# Side-chain swaps in a nanobody against a RelE/StbE family toxin

The target is a RelE/StbE family addiction module toxin from Pseudomonadota, possibly one domain of it.

Target sequence: MTPVWTPRALEDIAEVISYLAAENLQAADDLLARSLDLVEGTLVSQPNVGRPGRVEGTREAVVSPSYILVYRVTAHQIEILAFRHTSRLWPDQF

Starting nanobody, numbered sequentially like the target: EVQLVESGGGLVQAGGSLRLSCAASGRTSSIYAEGWFRQAPGKERTFVARIIPRLGITYYADSVKGRFTISRDNAKNTVYLQMNSLKPEDTAIYYCAATVRLSPGRYGSYWGQGTQVTVSS

Modelled complex:
């Protein structure tokens, strides 16, 4: 089962990593590595490890204390829908 | 282990262009991100541009957006920095850097030797 990133999710993580890199390269690298390990490792082997998401039909996996990855499991793939700060307002749907 | 070798630096007049290259060798399949940093005389090293091959995304420091473009030739394991509309403020030693996964949850940074870019007014 191969993870697929939506354009929104890619934009989300790029924005966060760019912001962090300006202040602390190590923090940006930490977050990138954790995100890729979660998506390409943990979620592939245990797709339902995340908690049920705030938006119906989604799940949420913790990347770090400050960041959550929102995803959906279908019959054929794991779809990465968003990458969000834990305090950010959430949309009604993805 | 990953080795990085930069090339393409030199002296150029303001408004000109240069293309830097960074060839990677060794355990290149473990690379998560590659990028360029620069250090002007007497200043600390600062971020310029980064590419994340597995995600297909790029990002830039505000000071170079619209002028610099980072790209990657996956077959050659080589990252490029196309620098256009160069300014004297771009004068620095430019370093290639890679973030590499050493083991699950453990990563490291590898740096090239640096290549000098001098922009004359």

All structures and effects on binding are computational predictions, not measurements.

## Ser29Phe, Tyr32Arg, Leu102Ile and Tyr107Asn

In the binder's CDR1, Tyr32 lies against target Ala33 and Leu36 and hydrogen-bonds to Asp37. In CDR3, Tyr107 reaches target Gln26, Asp29, Asp30 and Ala33. Binder Ser29 and Leu102 make no lasting contact.

Computed binding goes up, and the variant becomes the incumbent, the design to beat. Arg32 keeps the nonpolar contacts and forms a salt bridge with Asp37, while Asn107 bonds only to the backbone of Asp29. Phe29 and Ile102 remain uninvolved. Positive charge plausibly suits this acidic helix, although no swap is isolated.

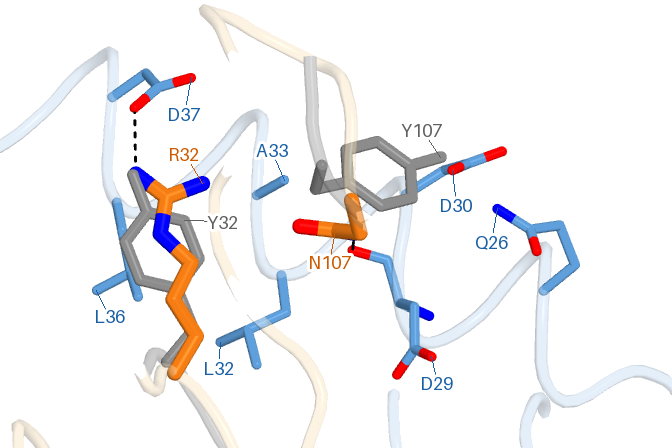
Tyr32Arg and Tyr107Asn near target Asp29, Ala33 and Asp37, with old side chains gray, new ones orange and target residues blue. Throughout, dashed lines are the polar contacts of just the one model drawn; a bond that most other predictions lack is treated as absent in the text.

## Thr99Leu and Gly105Asn

Both swaps replace hydrogen-bonding residues in CDR3: Thr99 bonds to target Asp29, and the Gly105 backbone to target Asp37.

The pair raises computed binding and is carried forward. Leu99 rests against Asp29 and framework Trp111 gains contact with target Leu25, but Asn105 holds nothing and binder Arg101 loses its salt bridge to Asp37. Better nonpolar packing may outweigh the lost bonds.

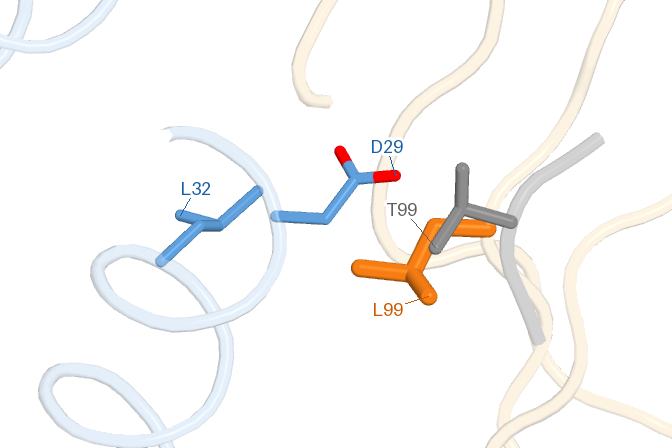
Thr99Leu beside target Asp29 and Leu32.

## Arg50Glu and Ile57Val

In CDR2, Arg50 forms a salt bridge with target Asp29, and Ile57 covers target Leu10 and Ala14.

Computed binding rises, making this the incumbent. The binder shifts, with Glu50 meeting target Ala14 and Ser18 and hydrogen-bonding to the latter's backbone. Val57 keeps the isoleucine's partners. Binder Arg32 leaves Asp37 for Asp29 and gains target Leu32, so removing Arg50 may free Asp29 for an arginine that also packs well.

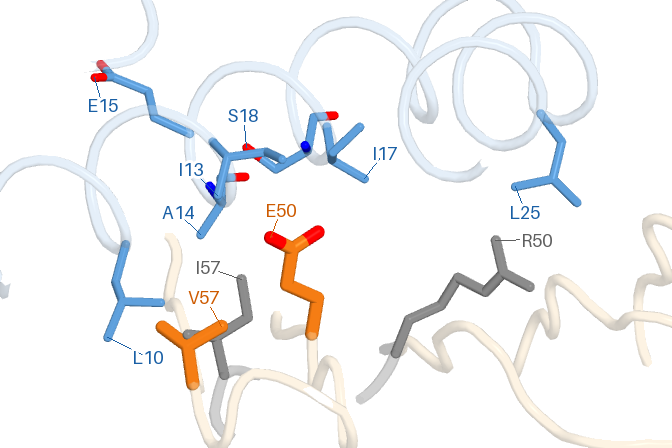
Arg50Glu and Ile57Val near target Leu10, Ala14 and Ser18.

## Ala33Met, Ile52Ala, Arg54Asn and Ala97Val

Binder Ile52 contacts target Leu32, which binder Ala33 only grazes. CDR2's Arg54 pairs with target Glu40, and CDR3's Ala97 lies against target Leu25.

Computed binding falls sharply, and the incumbent stays. Met33 reaches target Ile17, but the other three new residues lose contact. One added contact apparently cannot repay the lost salt bridge and packing.

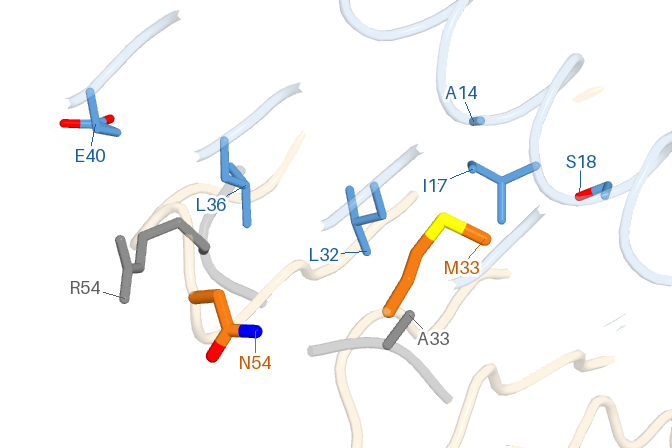
Ala33Met and Arg54Asn with target Ile17, Leu32 and Glu40.

## Val57Ile, Leu99Thr, Asn107Tyr and Ser109Thr

Three swaps restore starting residues. Binder Val57 covers target Leu10 and Ala14, Leu99 now spans Leu25, Ala28 and Asp29, and Asn107 brushes Asp29. Binder Ser109 touches Leu25 and hydrogen-bonds to Gln26.

The variant is rejected, with computed binding far down. Its placement is too uncertain to assign contacts, but residues tolerated at the start may not fit the shifted interface.

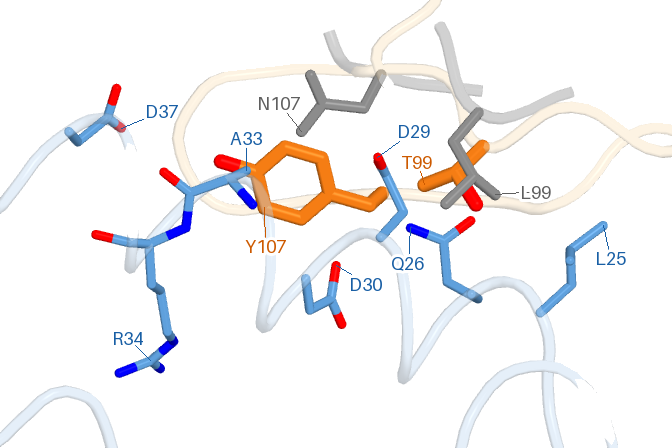
Leu99Thr and Asn107Tyr near target Leu25, Asp29 and Asp30.

## Arg32Thr, Gly108Asp, Ser109Asp and Tyr110Glu

Binder Arg32 bridges to target Asp29 and lies along Leu32, Ala33 and Leu36. Around CDR3's Ser109, which bonds to target Gln26, Gly108 and Tyr110 skim Asp29 and Leu25, respectively.

A steep drop in computed binding rules this variant out. No reliable complex emerges, though removing an arginine and adding three carboxylates near an acidic helix could cause repulsion.

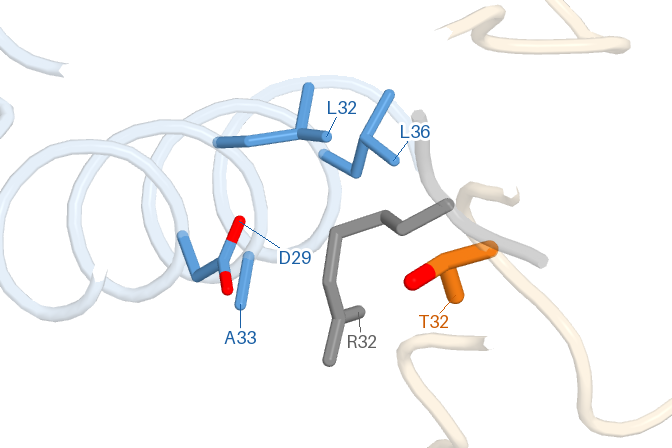
Arg32Thr facing target Asp29, Leu32, Ala33 and Leu36.

## Glu50Tyr and Asn107Ser

Binder Glu50 sits against target Ala14 and Ser18, whereas Asn107 makes only glancing contact with target Asp29.

Computed binding goes down heavily, leaving the incumbent in place. The binding geometry is unresolved; an aromatic ring may fit poorly beside Ser18, but the serine swap could also contribute.

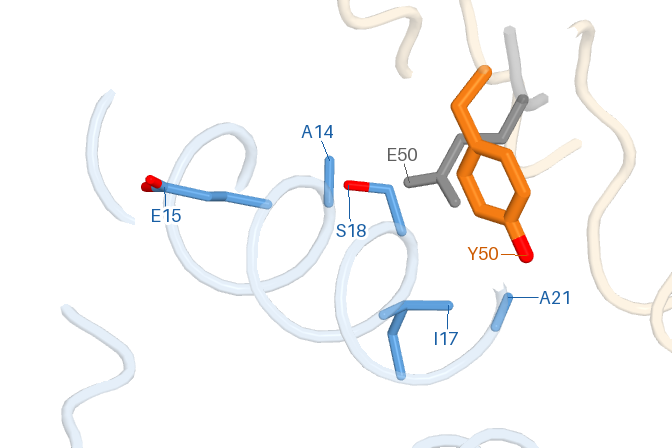
Glu50Tyr near target Ala14, Ile17 and Ser18.

## Arg54Lys and Val100Thr

These swaps are conservative. Binder Arg54 both lies against target Glu40 and forms a salt bridge with it, while CDR3's Val100 grazes target Asp29.

The pair lowers computed binding greatly and is dropped. Lys54 touches Glu40 without the salt bridge, and Thr100 loses contact. The binder shifts, returning Arg32 from Asp29 to Asp37. Charge alone may not replace arginine's reach and branched hydrogen-bonding group.

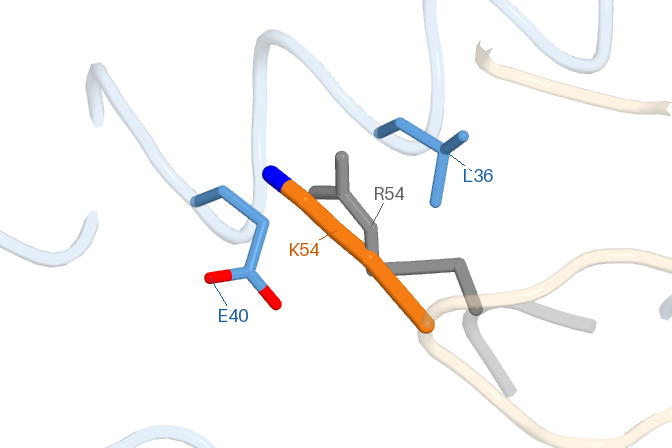
Arg54Lys beside target Leu36 and Glu40.

## Arg32Tyr and Leu99Phe

Aromatic rings replace two binder residues that meet target Asp29: Arg32, its salt-bridge partner, and Leu99, which also covers Leu25 and Ala28.

The incumbent holds, as computed binding plunges. Without a dependable predicted arrangement, lost charge and crowding remain only possible explanations.

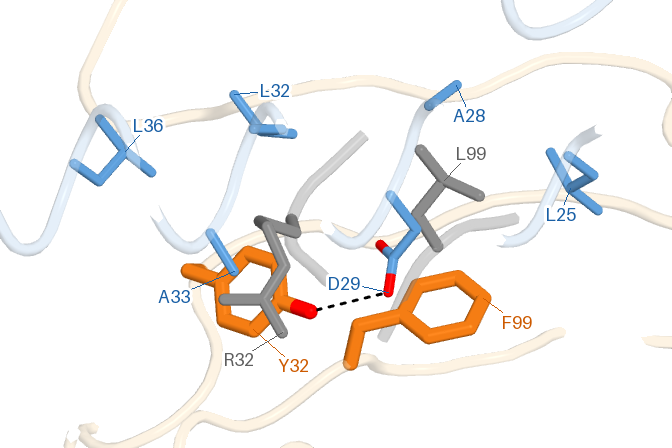
Arg32Tyr and Leu99Phe around target Leu25, Asp29 and Leu32.

## Val57Ile and Tyr59Arg

These CDR2 residues face one target helix, Val57 at Leu10 and Ala14, and Tyr59 at Ala14, Glu15 and Ser18.

Computed binding goes down, so neither swap is kept. Ile57 retains the valine's partners, and Arg59 hydrogen-bonds to Ser18 but forms no salt bridge with Glu15. Binder Glu50 loses Ser18, suggesting that the new bond displaces a useful one.

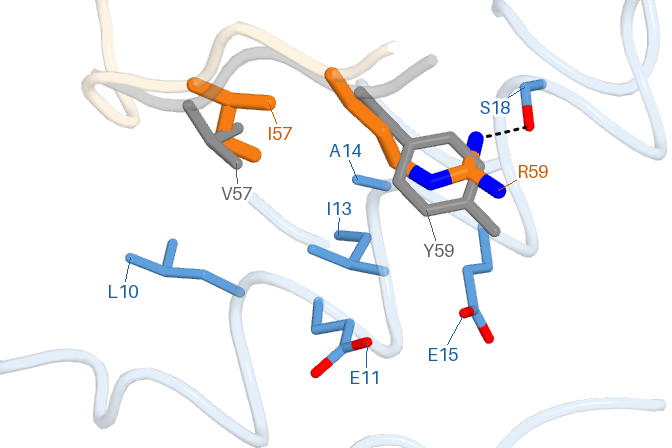
Val57Ile and Tyr59Arg along target Leu10, Ala14, Glu15 and Ser18.

## Arg32Tyr and Arg54Ser

This variant replaces the binder's two salt-bridging arginines, Arg32 at target Asp29 and Arg54 at target Glu40.

With computed binding lower, it is set aside. Tyr32 hydrogen-bonds to Asp29 and retains target Leu32, while Ser54 merely brushes Leu36. Neutral side chains seem to be only partial substitutes.

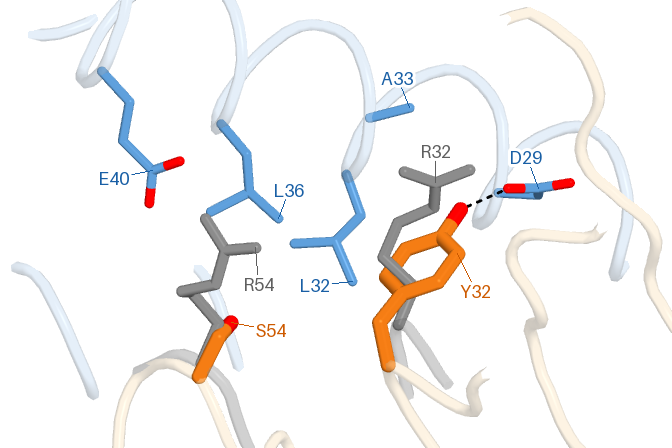
Arg32Tyr and Arg54Ser with target Asp29, Leu32 and Glu40.

## Ser30Arg, Glu50Arg, Arg54Ser and Val100Leu

Binder Glu50 holds target Ser18 and Arg54 holds Glu40. CDR1's Ser30 has no regular partner, and Val100 just reaches target Asp29.

Computed binding sinks far below the incumbent's. Arg50 reclaims Asp29 as the binder shifts and Arg32 returns to Asp37, consistent with competition between the arginines. Ser54 keeps only a hydrogen bond to Glu40, and neither Arg30 nor Leu100 engages the target.

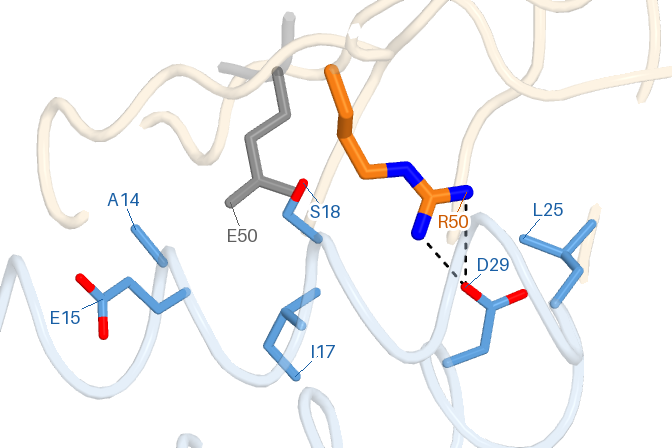
Glu50Arg among target Ala14, Ser18 and Asp29.

## Leu55Tyr and Val100Asp

CDR2's Leu55 nestles among target Trp5, Leu10 and Leu36, while binder Val100 sits at the fringe of target Asp29.

A large loss of computed binding eliminates the pair. The binder docks differently, although Tyr55 keeps all three partners and adds a hydrogen bond to target Glu40. Asp100 makes no lasting contact. Tyrosine's bulk or repulsion between the aspartates could be responsible.

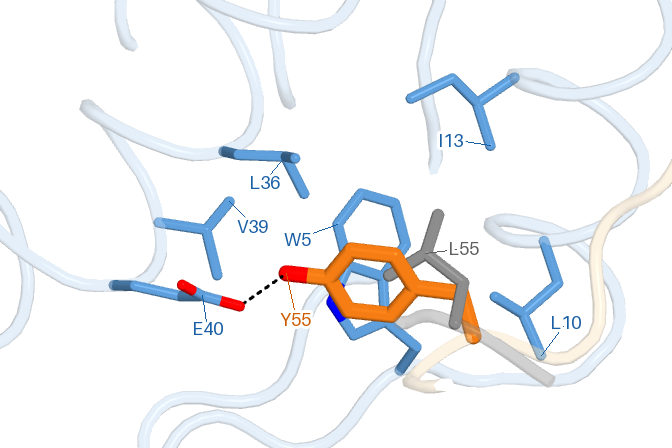
Leu55Tyr with target Trp5, Leu10, Leu36 and Glu40.

## Arg32Tyr, Glu50Arg, Val57Ile and Gly108Ala

Starting residues return at binder Arg32, Glu50 and Val57, whose partners include target Asp29, Ser18 and Leu10, respectively. Binder Gly108 lightly touches Asp29.

Computed binding declines, and the incumbent remains. The binder shifts toward its starting contacts, with Tyr32 bonded to Asp37 and Arg50 to Asp29. Ile57 keeps its partners and Ala108 has none. Framework Phe37 trades target Ala21 and Ala22 for Leu25, in an arrangement that appears less favorable.

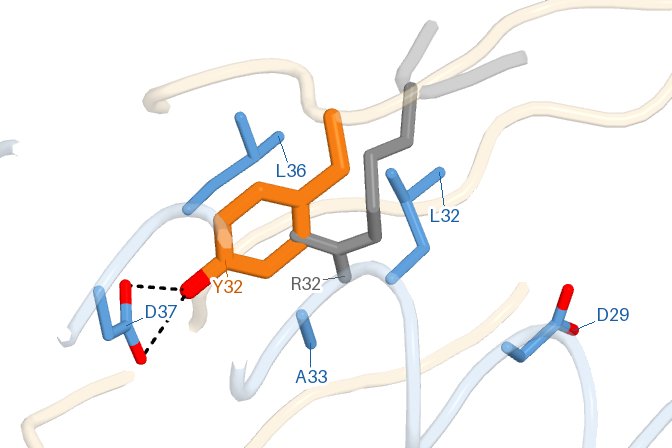
Arg32Tyr near target Asp29, Leu36 and Asp37.

## Arg32Lys, Glu50Arg, Leu99His and Ser109Asp

Binder Arg32 and Leu99 both contact target Asp29, Glu50 bonds to target Ser18, and Ser109 bonds to target Gln26.

Computed binding drops substantially, and the swaps are discarded. In a different docking arrangement, Arg50 pairs with Asp29, but Lys32 and Asp109 disengage and His99 only skims target Leu36. A salt bridge to Asp29 seems insufficient without the surrounding packing.

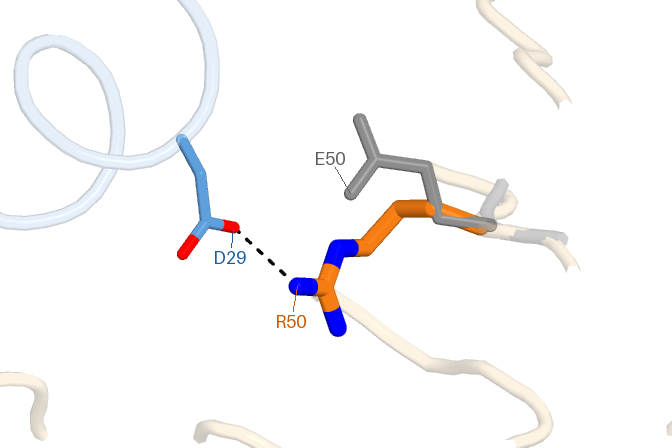
Glu50Arg and target Asp29.

## Arg32Tyr and Val57Ile

Binder Arg32, paired with target Asp29, and Val57, over target Leu10 and Ala14, revert while Glu50 stays.

This variant falls far short of the incumbent in computed binding. Tyr32 bonds to Asp37, Ile57 keeps its partners, and binder Leu99 loses target Ala28. Neither position 32 nor 50 now offers Asp29 a positive charge, which may hurt. However, the earlier Arg32Tyr and Arg54Ser variant shares that gap and loses less, so contacts do not fully explain the drop.

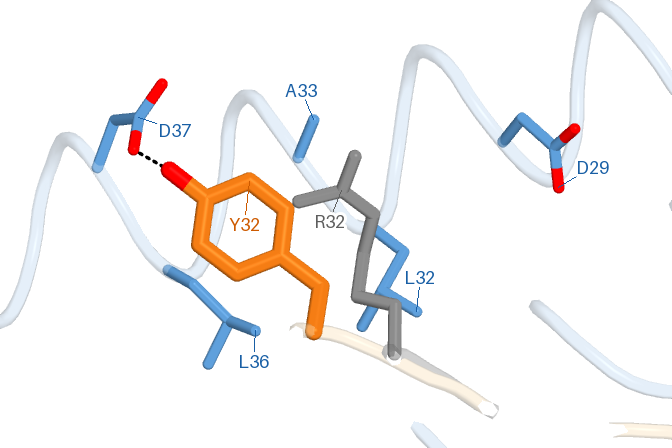
Arg32Tyr beside target Asp29, Ala33 and Asp37.

## Arg54Tyr, Leu55Ile, Ala98Pro and Gly108Tyr

Binder Arg54 pairs with target Glu40, and Leu55 meets Trp5, Leu10 and Leu36. In CDR3, Ala98 and Gly108 graze target Leu25 and Asp29, respectively.

Computed binding is far lower, and the variant is not adopted. No trustworthy placement results; the lost charge or altered loop shape could each matter.

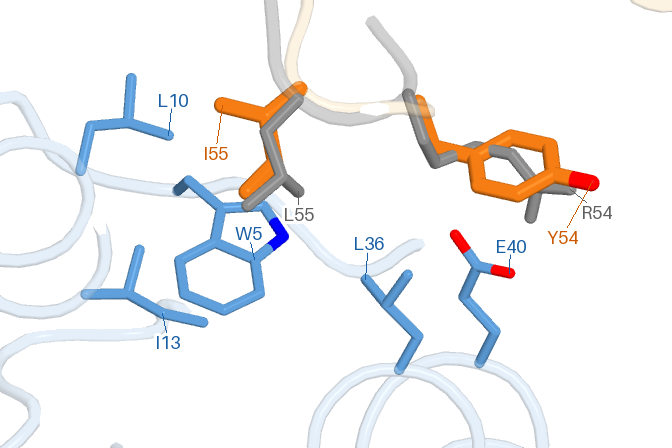
Arg54Tyr and Leu55Ile near target Trp5, Leu36 and Glu40.

## What the predictions favor

The best design is the third variant, which carries Ser29Phe, Tyr32Arg, Arg50Glu, Ile57Val, Thr99Leu, Leu102Ile, Gly105Asn and Tyr107Asn. Its interface is confidently predicted, and its computed binding is far above the start's.

Final sequence: EVQLVESGGGLVQAGGSLRLSCAASGRTFSIRAEGWFRQAPGKERTFVAEIIPRLGVTYYADSVKGRFTISRDNAKNTVYLQMNSLKPEDTAIYYCAALVRISPNRNGSYWGQGTQVTVSS

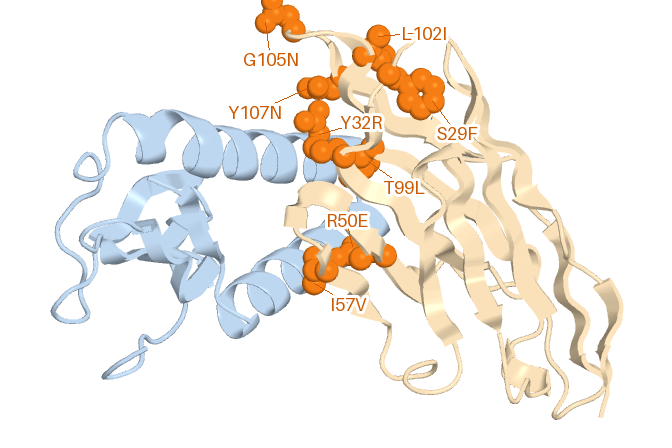
The final complex, with the target pale blue, the binder pale orange and side chains changed from the start as orange spheres.

Because swaps always come in groups, individual preferences are inferences. The predictions favor arginines at binder positions 32 and 54, paired with target Asp29 and Glu40. They also favor aliphatic packing: Leu55 against target Trp5, Leu10 and Leu36, Ile52 against Leu32, Val57 over Leu10 and Ala14, and Leu99 over Leu25 and Ala28. Binder Ala97 and Trp111 add to the cover on Leu25, and framework Phe37 covers target Ala21 and Ala22. Binder Glu50 and Ser109 supply hydrogen bonds to target Ser18 and Gln26, with Tyr59 lying alongside Ser18.

The computed outcomes argue against replacing either arginine, even with lysine, and against a competing arginine at binder position 50. They likewise discourage aromatic rings at 50, 55 or 99, and acidic CDR3 residues near target Asp29.